The target was guanine deaminase from Pseudovibrio: MSNTELELHHQRMKSLVAYTATSMETPYPSPFGGAVYSADGELLAQAYDSVIRECDPTCHGEINAIRLASKTHKTRSFVGGILYSTCEPCAMCMAATVWAGFDTLVFGAYTNEDATHFWPQEMDLRARDVAKHMVERPKIEIFEGIERESCQQLFTECAAAHKRLGIEI

The starting binder was a nanobody, numbered sequentially along its chain: QLQLVESGGGLVQAGGSLRLSCTASGSVLYSGWFRQGPGKEREFVASILVLTGRIYYVDSVKGRFTISRDNAKNTLYLQMNSLKSEDTAVYYCAALFPQSGSNQYHWGKGTRVTVSS

The two are predicted to dock like this:
């Protein structure tokens, strides 16, 4: 059971990494992807960061995926659901993950250890720190480091894409 | 408006090979191949990026399947070698329009692959 669950998380994260990598061939490359799965295992939405394209500092991959899943499926609650993120959610995205009612978070790359070369840490509040403050319901289960190397590679690919486009970070 | 047409599925004995093709009716970015086996969710199989040629595979097909693109023909291929019974599935082509507002995959109708023991 748990080995099968872990294999499923790897499979789904590989899918999200491949999806997120398609952004590298757009004018707005991003290493930050998010995917929402229902309790029944349906992929409800996936998205990547669009902060620059949308001129909106809240348009992280996780937020975009949650918003799209909610709008498309006419729900604001994902009880039993799983959020996948290519990178550890920031405090904003982790709070949104909790408020959206997910039972499980799965992430690949770590904010401090992997992302800091490209995106300096704005806060030292980690996803697990936010989860410690949950009340009234079971703590969200967190699987970390899933497909970490592939998720780390998204940052390298994004840097290469920025060079090709002449974009300074 | 967008149409993706898969072909190349069929019945094959274990250890055999098949080549799947996916042709778009217009300009699209192909993202990859997915499959759905009996009683399973649709799973990612392989993808290829157009500009860099970067390729992704799920572990279960690595070394046996090869994804490729012919940009002039707007066609995505999946060469499947050393087929196993667990590769039995409906295979779907997926493509993205990165310039769209939604970045949602567009899906083909699928092509059935059956691997007999």

All structures and outcomes here were computed, and none was confirmed by experiment.

The first design carried Leu51Lys, Gln99Pro and Ser100Glu. Leu51 had rested against target Glu25 and hydrogen-bonded to it through the backbone, while the other two had no lasting contact. Computed binding went up, making this the incumbent, the design to build on. Lys51 added a hydrogen bond to the target's Glu25 backbone, and Glu100 reached target Thr26 and Pro27. Either gain may have helped.

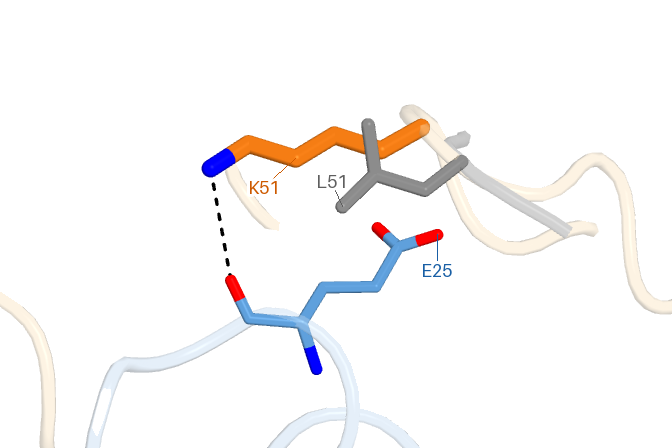
Leu51Lys beside target Glu25, with the old side chain gray, the new one orange and the target blue. Dashes in these pictures mark polar contacts in a single prediction; the discussion ignores those that don't recur across predictions.

Next came Leu96Ile, Ser102Thr and Gln104Phe. Leu96 had touched target Tyr19, the Ser102 backbone had bonded to it, and Gln104 had no steady partner. The design was predicted to bind more tightly and became the incumbent. Ile96 stayed on target Tyr19, Thr102 grazed target Leu68, and Phe104 met target Thr72, while binder Tyr30 also settled against that tyrosine. Burying more nonpolar surface was a plausible benefit.

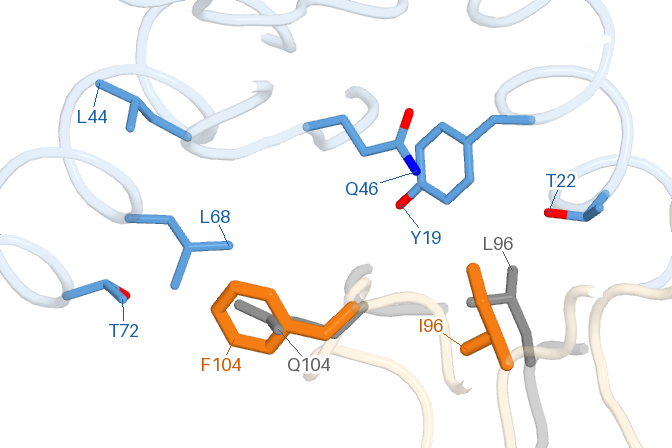
Leu96Ile and Gln104Phe with target Tyr19, Leu68 and Thr72.

Ser47Leu and Tyr56Gly changed a serine that brushed target Ala18 and a ring lying across target Val17, Ala18 and Ala21. Computed binding fell sharply, and the nanobody could not be placed reliably. Glycine may have uncovered this nonpolar helix face, or leucine may have crowded it.

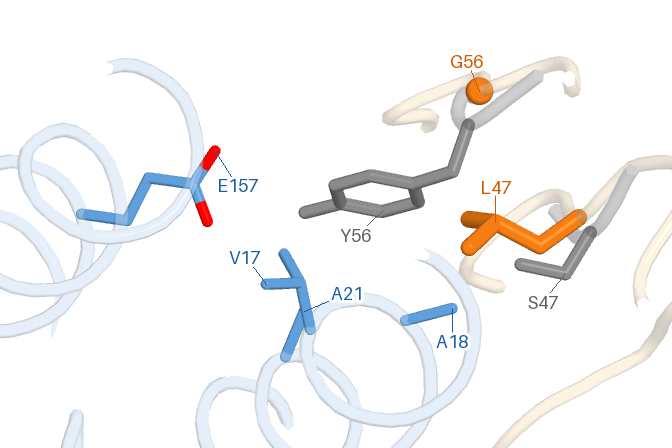
Tyr56Gly and Ser47Leu with target Val17, Ala18 and Ala21.

Another design combined Tyr30Leu, Lys51Ser and Glu100Gly. Tyr30 had covered target Tyr19 and Thr22, Lys51 had held target Glu25, and Glu100 had contacted target Thr26, Tyr48 and Arg53, the last through a salt bridge. Predicted binding was far weaker. No dependable complex emerged, perhaps because three contacting side chains shrank at once.

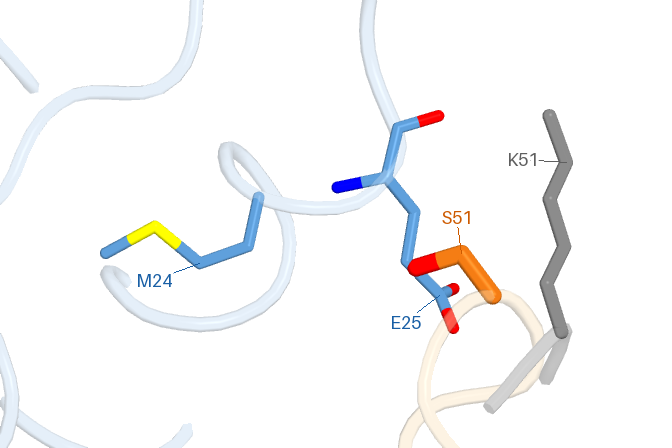
Lys51Ser, overlaid on the incumbent's pose, with target Met24 and Glu25.

Ser47Gly, Tyr56Leu and Asn103Ser followed. Ser47 and Tyr56 had faced the helix around target Ala18, while Asn103 had hydrogen-bonded to target Tyr19 and the backbone of target Gln46. Computed binding went down steeply. The binding geometry was uncertain, but losing the flat ring or the amide's reach could have been responsible.

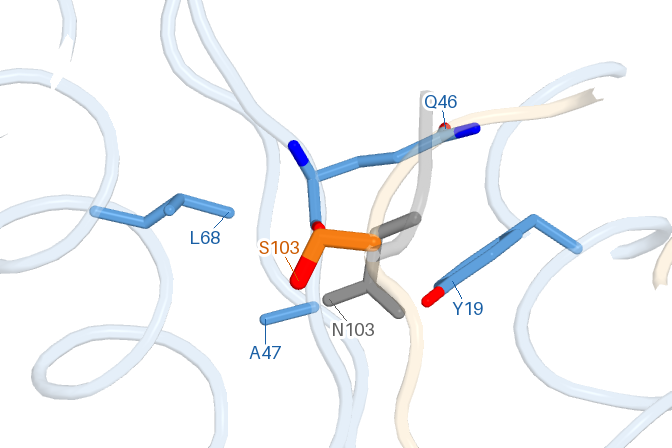
Asn103Ser with target Tyr19 and Gln46.

Leu49His, Arg54Phe and Glu100Leu were tried together. Leu49 had nestled among target Ala21, Thr22 and Glu25, and Arg54 and Glu100 had formed salt bridges with target Glu157 and Arg53, respectively. This design was predicted to bind much more weakly, with no trustworthy placement. Removing two charge pairs while making a packing residue more polar probably cost too much.

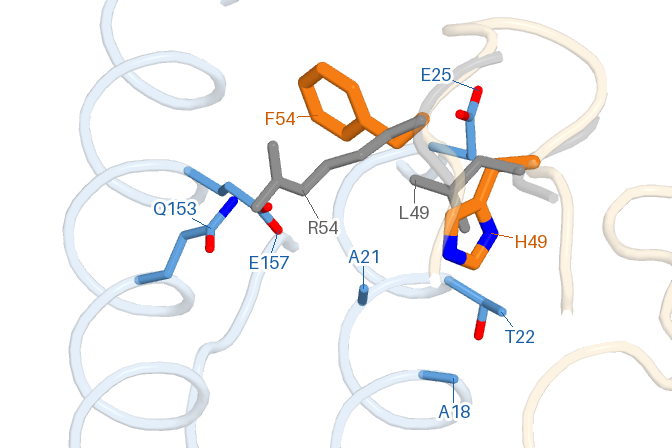
Leu49His and Arg54Phe with target Ala21, Thr22, Glu25 and Glu157.

Thr52Ser and Ile55Thr altered a threonine that touched and hydrogen-bonded to target Glu25 and an isoleucine without steady target contact. Computed binding rose, and both mutations entered the incumbent. Ser52 kept the hydrogen bonds, suggesting that the hydroxyl sufficed without threonine's methyl. Elsewhere, the backbone of binder Phe44 gained a bond to target Gln11, and binder Asn103 packed against target Gln46, so the benefit may have been indirect.

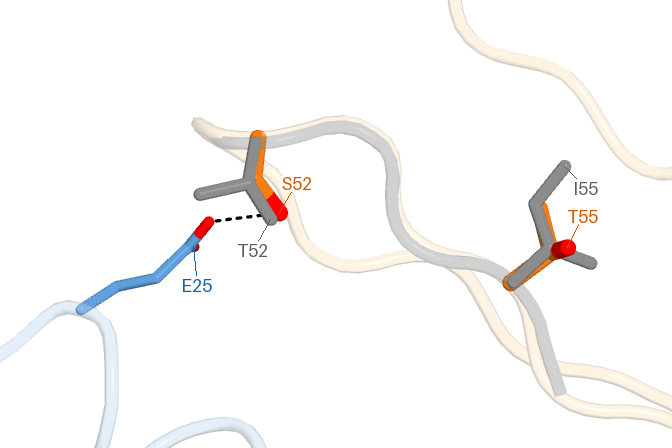
Thr52Ser and Ile55Thr with target Glu25.

The next mutations were Tyr30Leu, Lys51Arg and Tyr105Asn. Tyr30 had lain on target Tyr19 and Thr22, Lys51 on target Glu25, and Tyr105 on target Leu43 and Gln46. A large drop in computed binding followed. No convincing arrangement was found, possibly because two broad aromatic surfaces were gone.

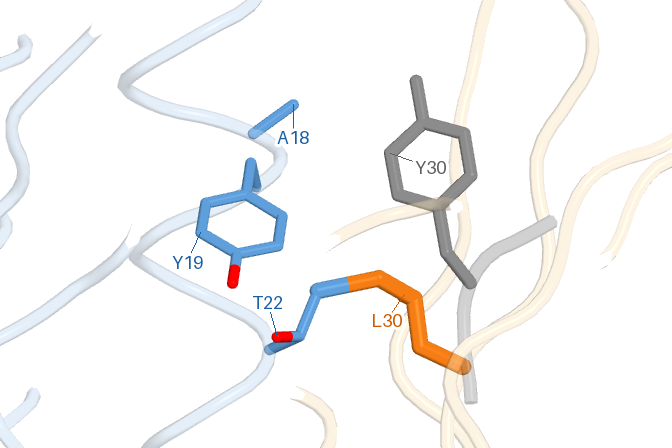
Tyr30Leu with target Ala18, Tyr19 and Thr22.

Tyr56Val and Phe104Met replaced two rings. Tyr56 had spanned target Val17, Ala18 and Ala21 and bonded to target Glu157, while Phe104 had leaned on target Leu68 and Thr72. Computed binding was essentially unchanged, so the incumbent stayed. Val56 retained only target Ala18, Met104 moved to target Leu43, Leu44 and Ala45, and the backbone of binder Tyr57 bonded to target Lys14. The new contacts apparently offset the losses.

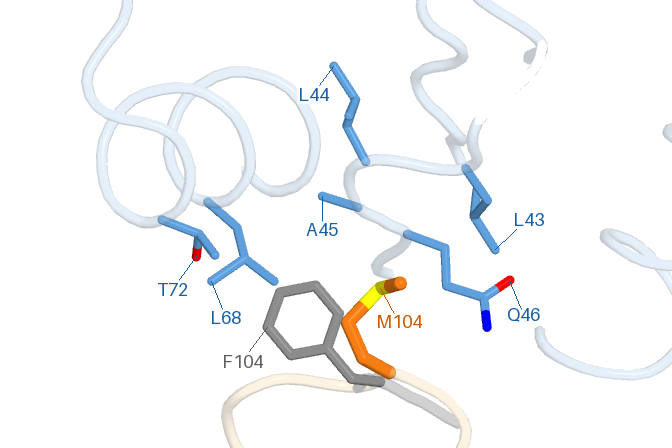
Phe104Met with target Leu43, Leu44, Ala45, Leu68 and Thr72.

Tyr30Leu was then paired with Asn103Ala. Both original residues had touched target Tyr19, with Asn103 also bonding to it and to the target's Gln46 backbone. The pair was predicted to bind far more weakly. Leu30 lost steady contact and Ala103 only skimmed the target, suggesting that the grip around this tyrosine mattered.

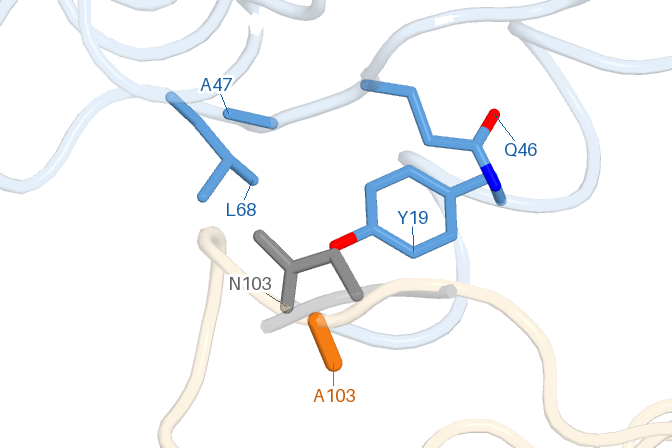
Asn103Ala with target Tyr19 and Gln46.

Tyr30Met, Gly101Arg and Phe104Leu came next. Tyr30 had covered target Tyr19 and Thr22, Gly101 had grazed target Leu68, and Phe104 had touched target Leu68 and Thr72. Computed binding went far down. Met30 found no stable partner, Arg101 made only glancing contact, and Leu104 shifted to target Leu43. Flexible methionine may have been a poor substitute for the ring at 30, though its effect was not isolated.

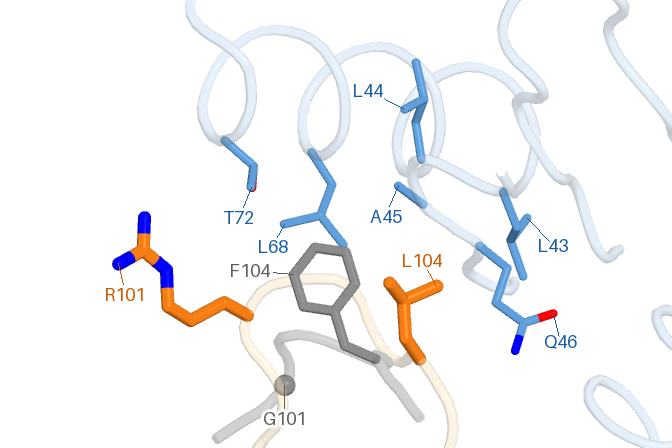
Phe104Leu and Gly101Arg with target Leu43, Leu68 and Thr72.

Ser31Met and Asn103Ala changed a serine with no lasting target contact and the asparagine bridging target Tyr19 and Gln46. Predicted binding weakened greatly. Met31 gained no partner, and Ala103 lost both hydrogen bonds. With binder Tyr30 intact, this pointed more directly to the amide, although Met31 could also have disturbed the nanobody.

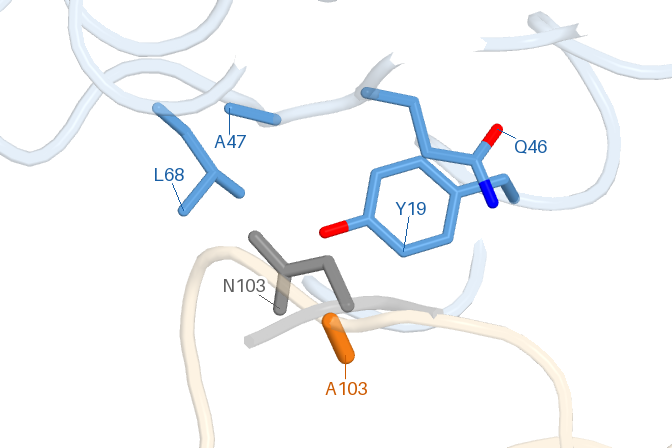
Asn103Ala among target Tyr19, Gln46, Ala47 and Leu68.

In the design with Thr102Asp and Tyr105Arg, the threonine had brushed target Leu68, and the tyrosine had rested on target Leu43 and Gln46, bonding to the latter. Computed binding dropped markedly. Asp102 had no steady contact, and Arg105 kept a hydrogen bond to target Gln46 but lost the packing. The bond alone may not have replaced a ring, or the new charges may have suited these leucine-bearing patches poorly.

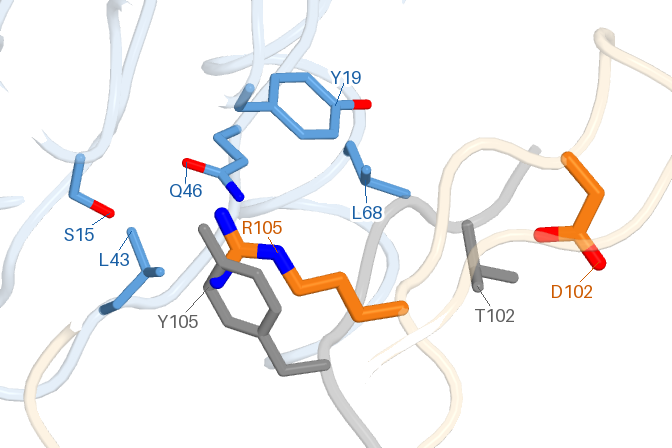
Tyr105Arg and Thr102Asp with target Leu43, Gln46 and Leu68.

Tyr30Leu and Asn103Ser changed two residues in contact with target Tyr19. The result was much weaker predicted binding. Leu30 disengaged, Ser103 scarcely reached the target, and binder Tyr105 lost target Leu43 and Gln46. Serine, though polar, was probably too short to reproduce asparagine's bridge.

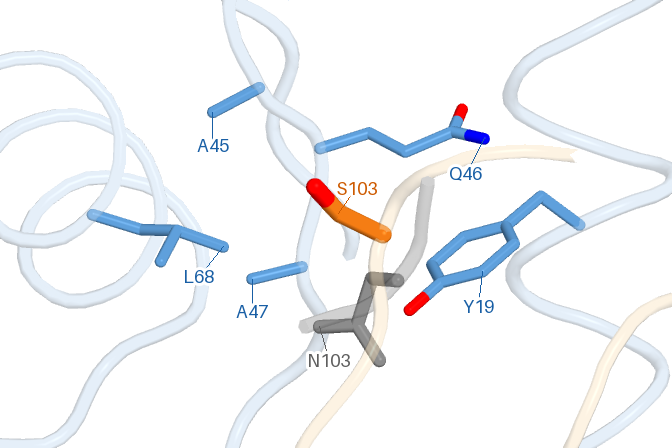
Asn103Ser with target Tyr19, Gln46 and Leu68.

Another design joined Tyr30Leu and Asn103Ser, both beside target Tyr19, with Gly101Pro, where glycine had lightly touched target Leu68. Computed binding fell far below the incumbent's. Pro101 met target Tyr48, Ser50 and Arg53, and the Ser103 backbone bonded to target Tyr19, but Leu30 remained detached. The fresh contacts apparently could not make up for those lost.

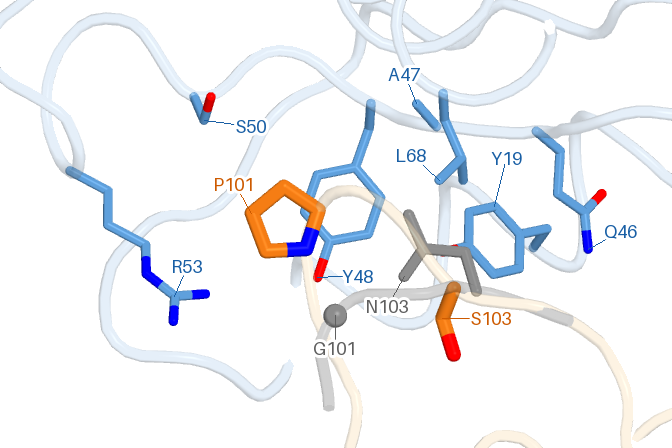
Asn103Ser and Gly101Pro with target Tyr19, Tyr48, Ser50 and Arg53.

Val50His and Asn103Met replaced a valine whose backbone bonded to target Glu25 and the amide linking target Tyr19 and Gln46. The design was predicted to bind much more weakly. His50 preserved the backbone bond, while Met103 packed against the asparagine's neighbours without hydrogen-bonding. Filling the space seemed insufficient, though histidine may have shared the blame.

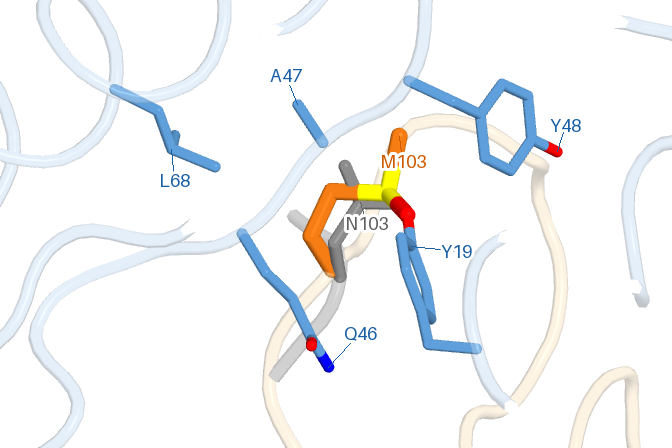
Asn103Met with target Tyr19, Gln46, Ala47 and Leu68.

Gly53Ser, Tyr56Asn and Tyr105Gly altered a glycine that grazed target Glu25, the ring over target Val17, Ala18 and Ala21, and the ring on target Leu43 and Gln46. Computed binding went down heavily, leaving no reliable complex. Loss of nonpolar packing on two patches was a likely cause.

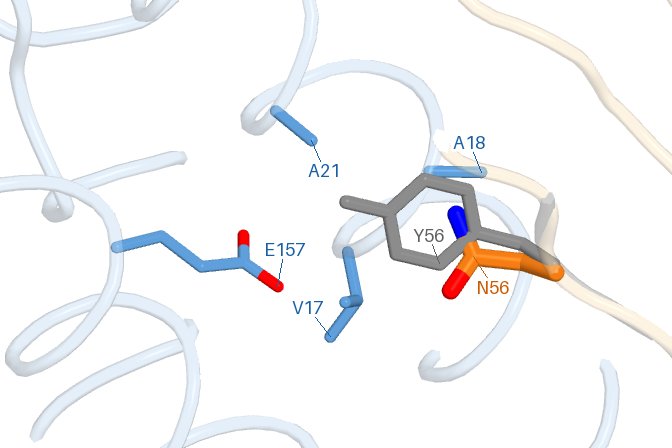
Tyr56Asn, overlaid on the incumbent's pose, with target Val17, Ala18, Ala21 and Glu157.

The best design carried Leu51Lys, Thr52Ser, Ile55Thr, Leu96Ile, Gln99Pro, Ser100Glu, Ser102Thr and Gln104Phe, and was predicted to bind far more tightly than the start: QLQLVESGGGLVQAGGSLRLSCTASGSVLYSGWFRQGPGKEREFVASILVKSGRTYYVDSVKGRFTISRDNAKNTLYLQMNSLKSEDTAVYYCAAIFPPEGTNFYHWGKGTRVTVSS

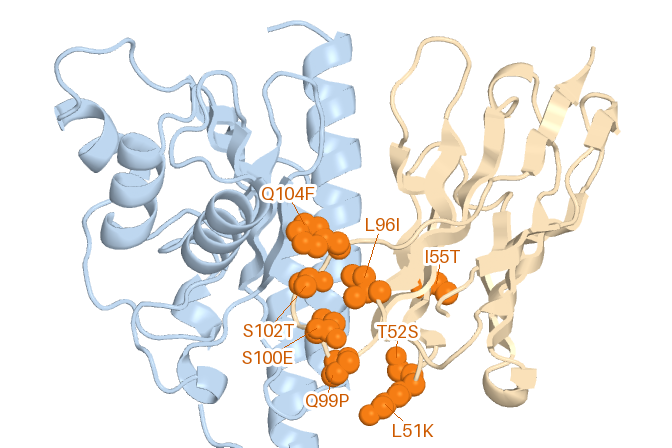
The final complex, with the target pale blue, the binder pale orange and the mutated side chains as orange spheres.

Overall, the predictions favored a binder that surrounded target Tyr19 with an aromatic ring at 30, a branched nonpolar residue at 96 and an asparagine at 103 that also reached the target's Gln46 backbone. They favored tyrosine at 105 over target Leu43 and Gln46, leucine at 49 against the helix, and hydrogen bonds to target Glu25 from positions 50 to 52, with lysine at 51 and a small hydroxyl side chain at 52. Binder Glu41, Arg54 and Asp59 supplied opposite charges for target Arg12, Glu157 and Lys14, respectively.

Binder positions 56 and 104 suited nonpolar packing, with the rings replaceable by valine and methionine together, although designs with glycine, leucine or asparagine at 56 fared badly. The changes to avoid were replacing binder Tyr30, Asn103 or Tyr105, and trading salt bridges for nonpolar side chains. Because mutations always came in groups, each of these preferences remained an inference.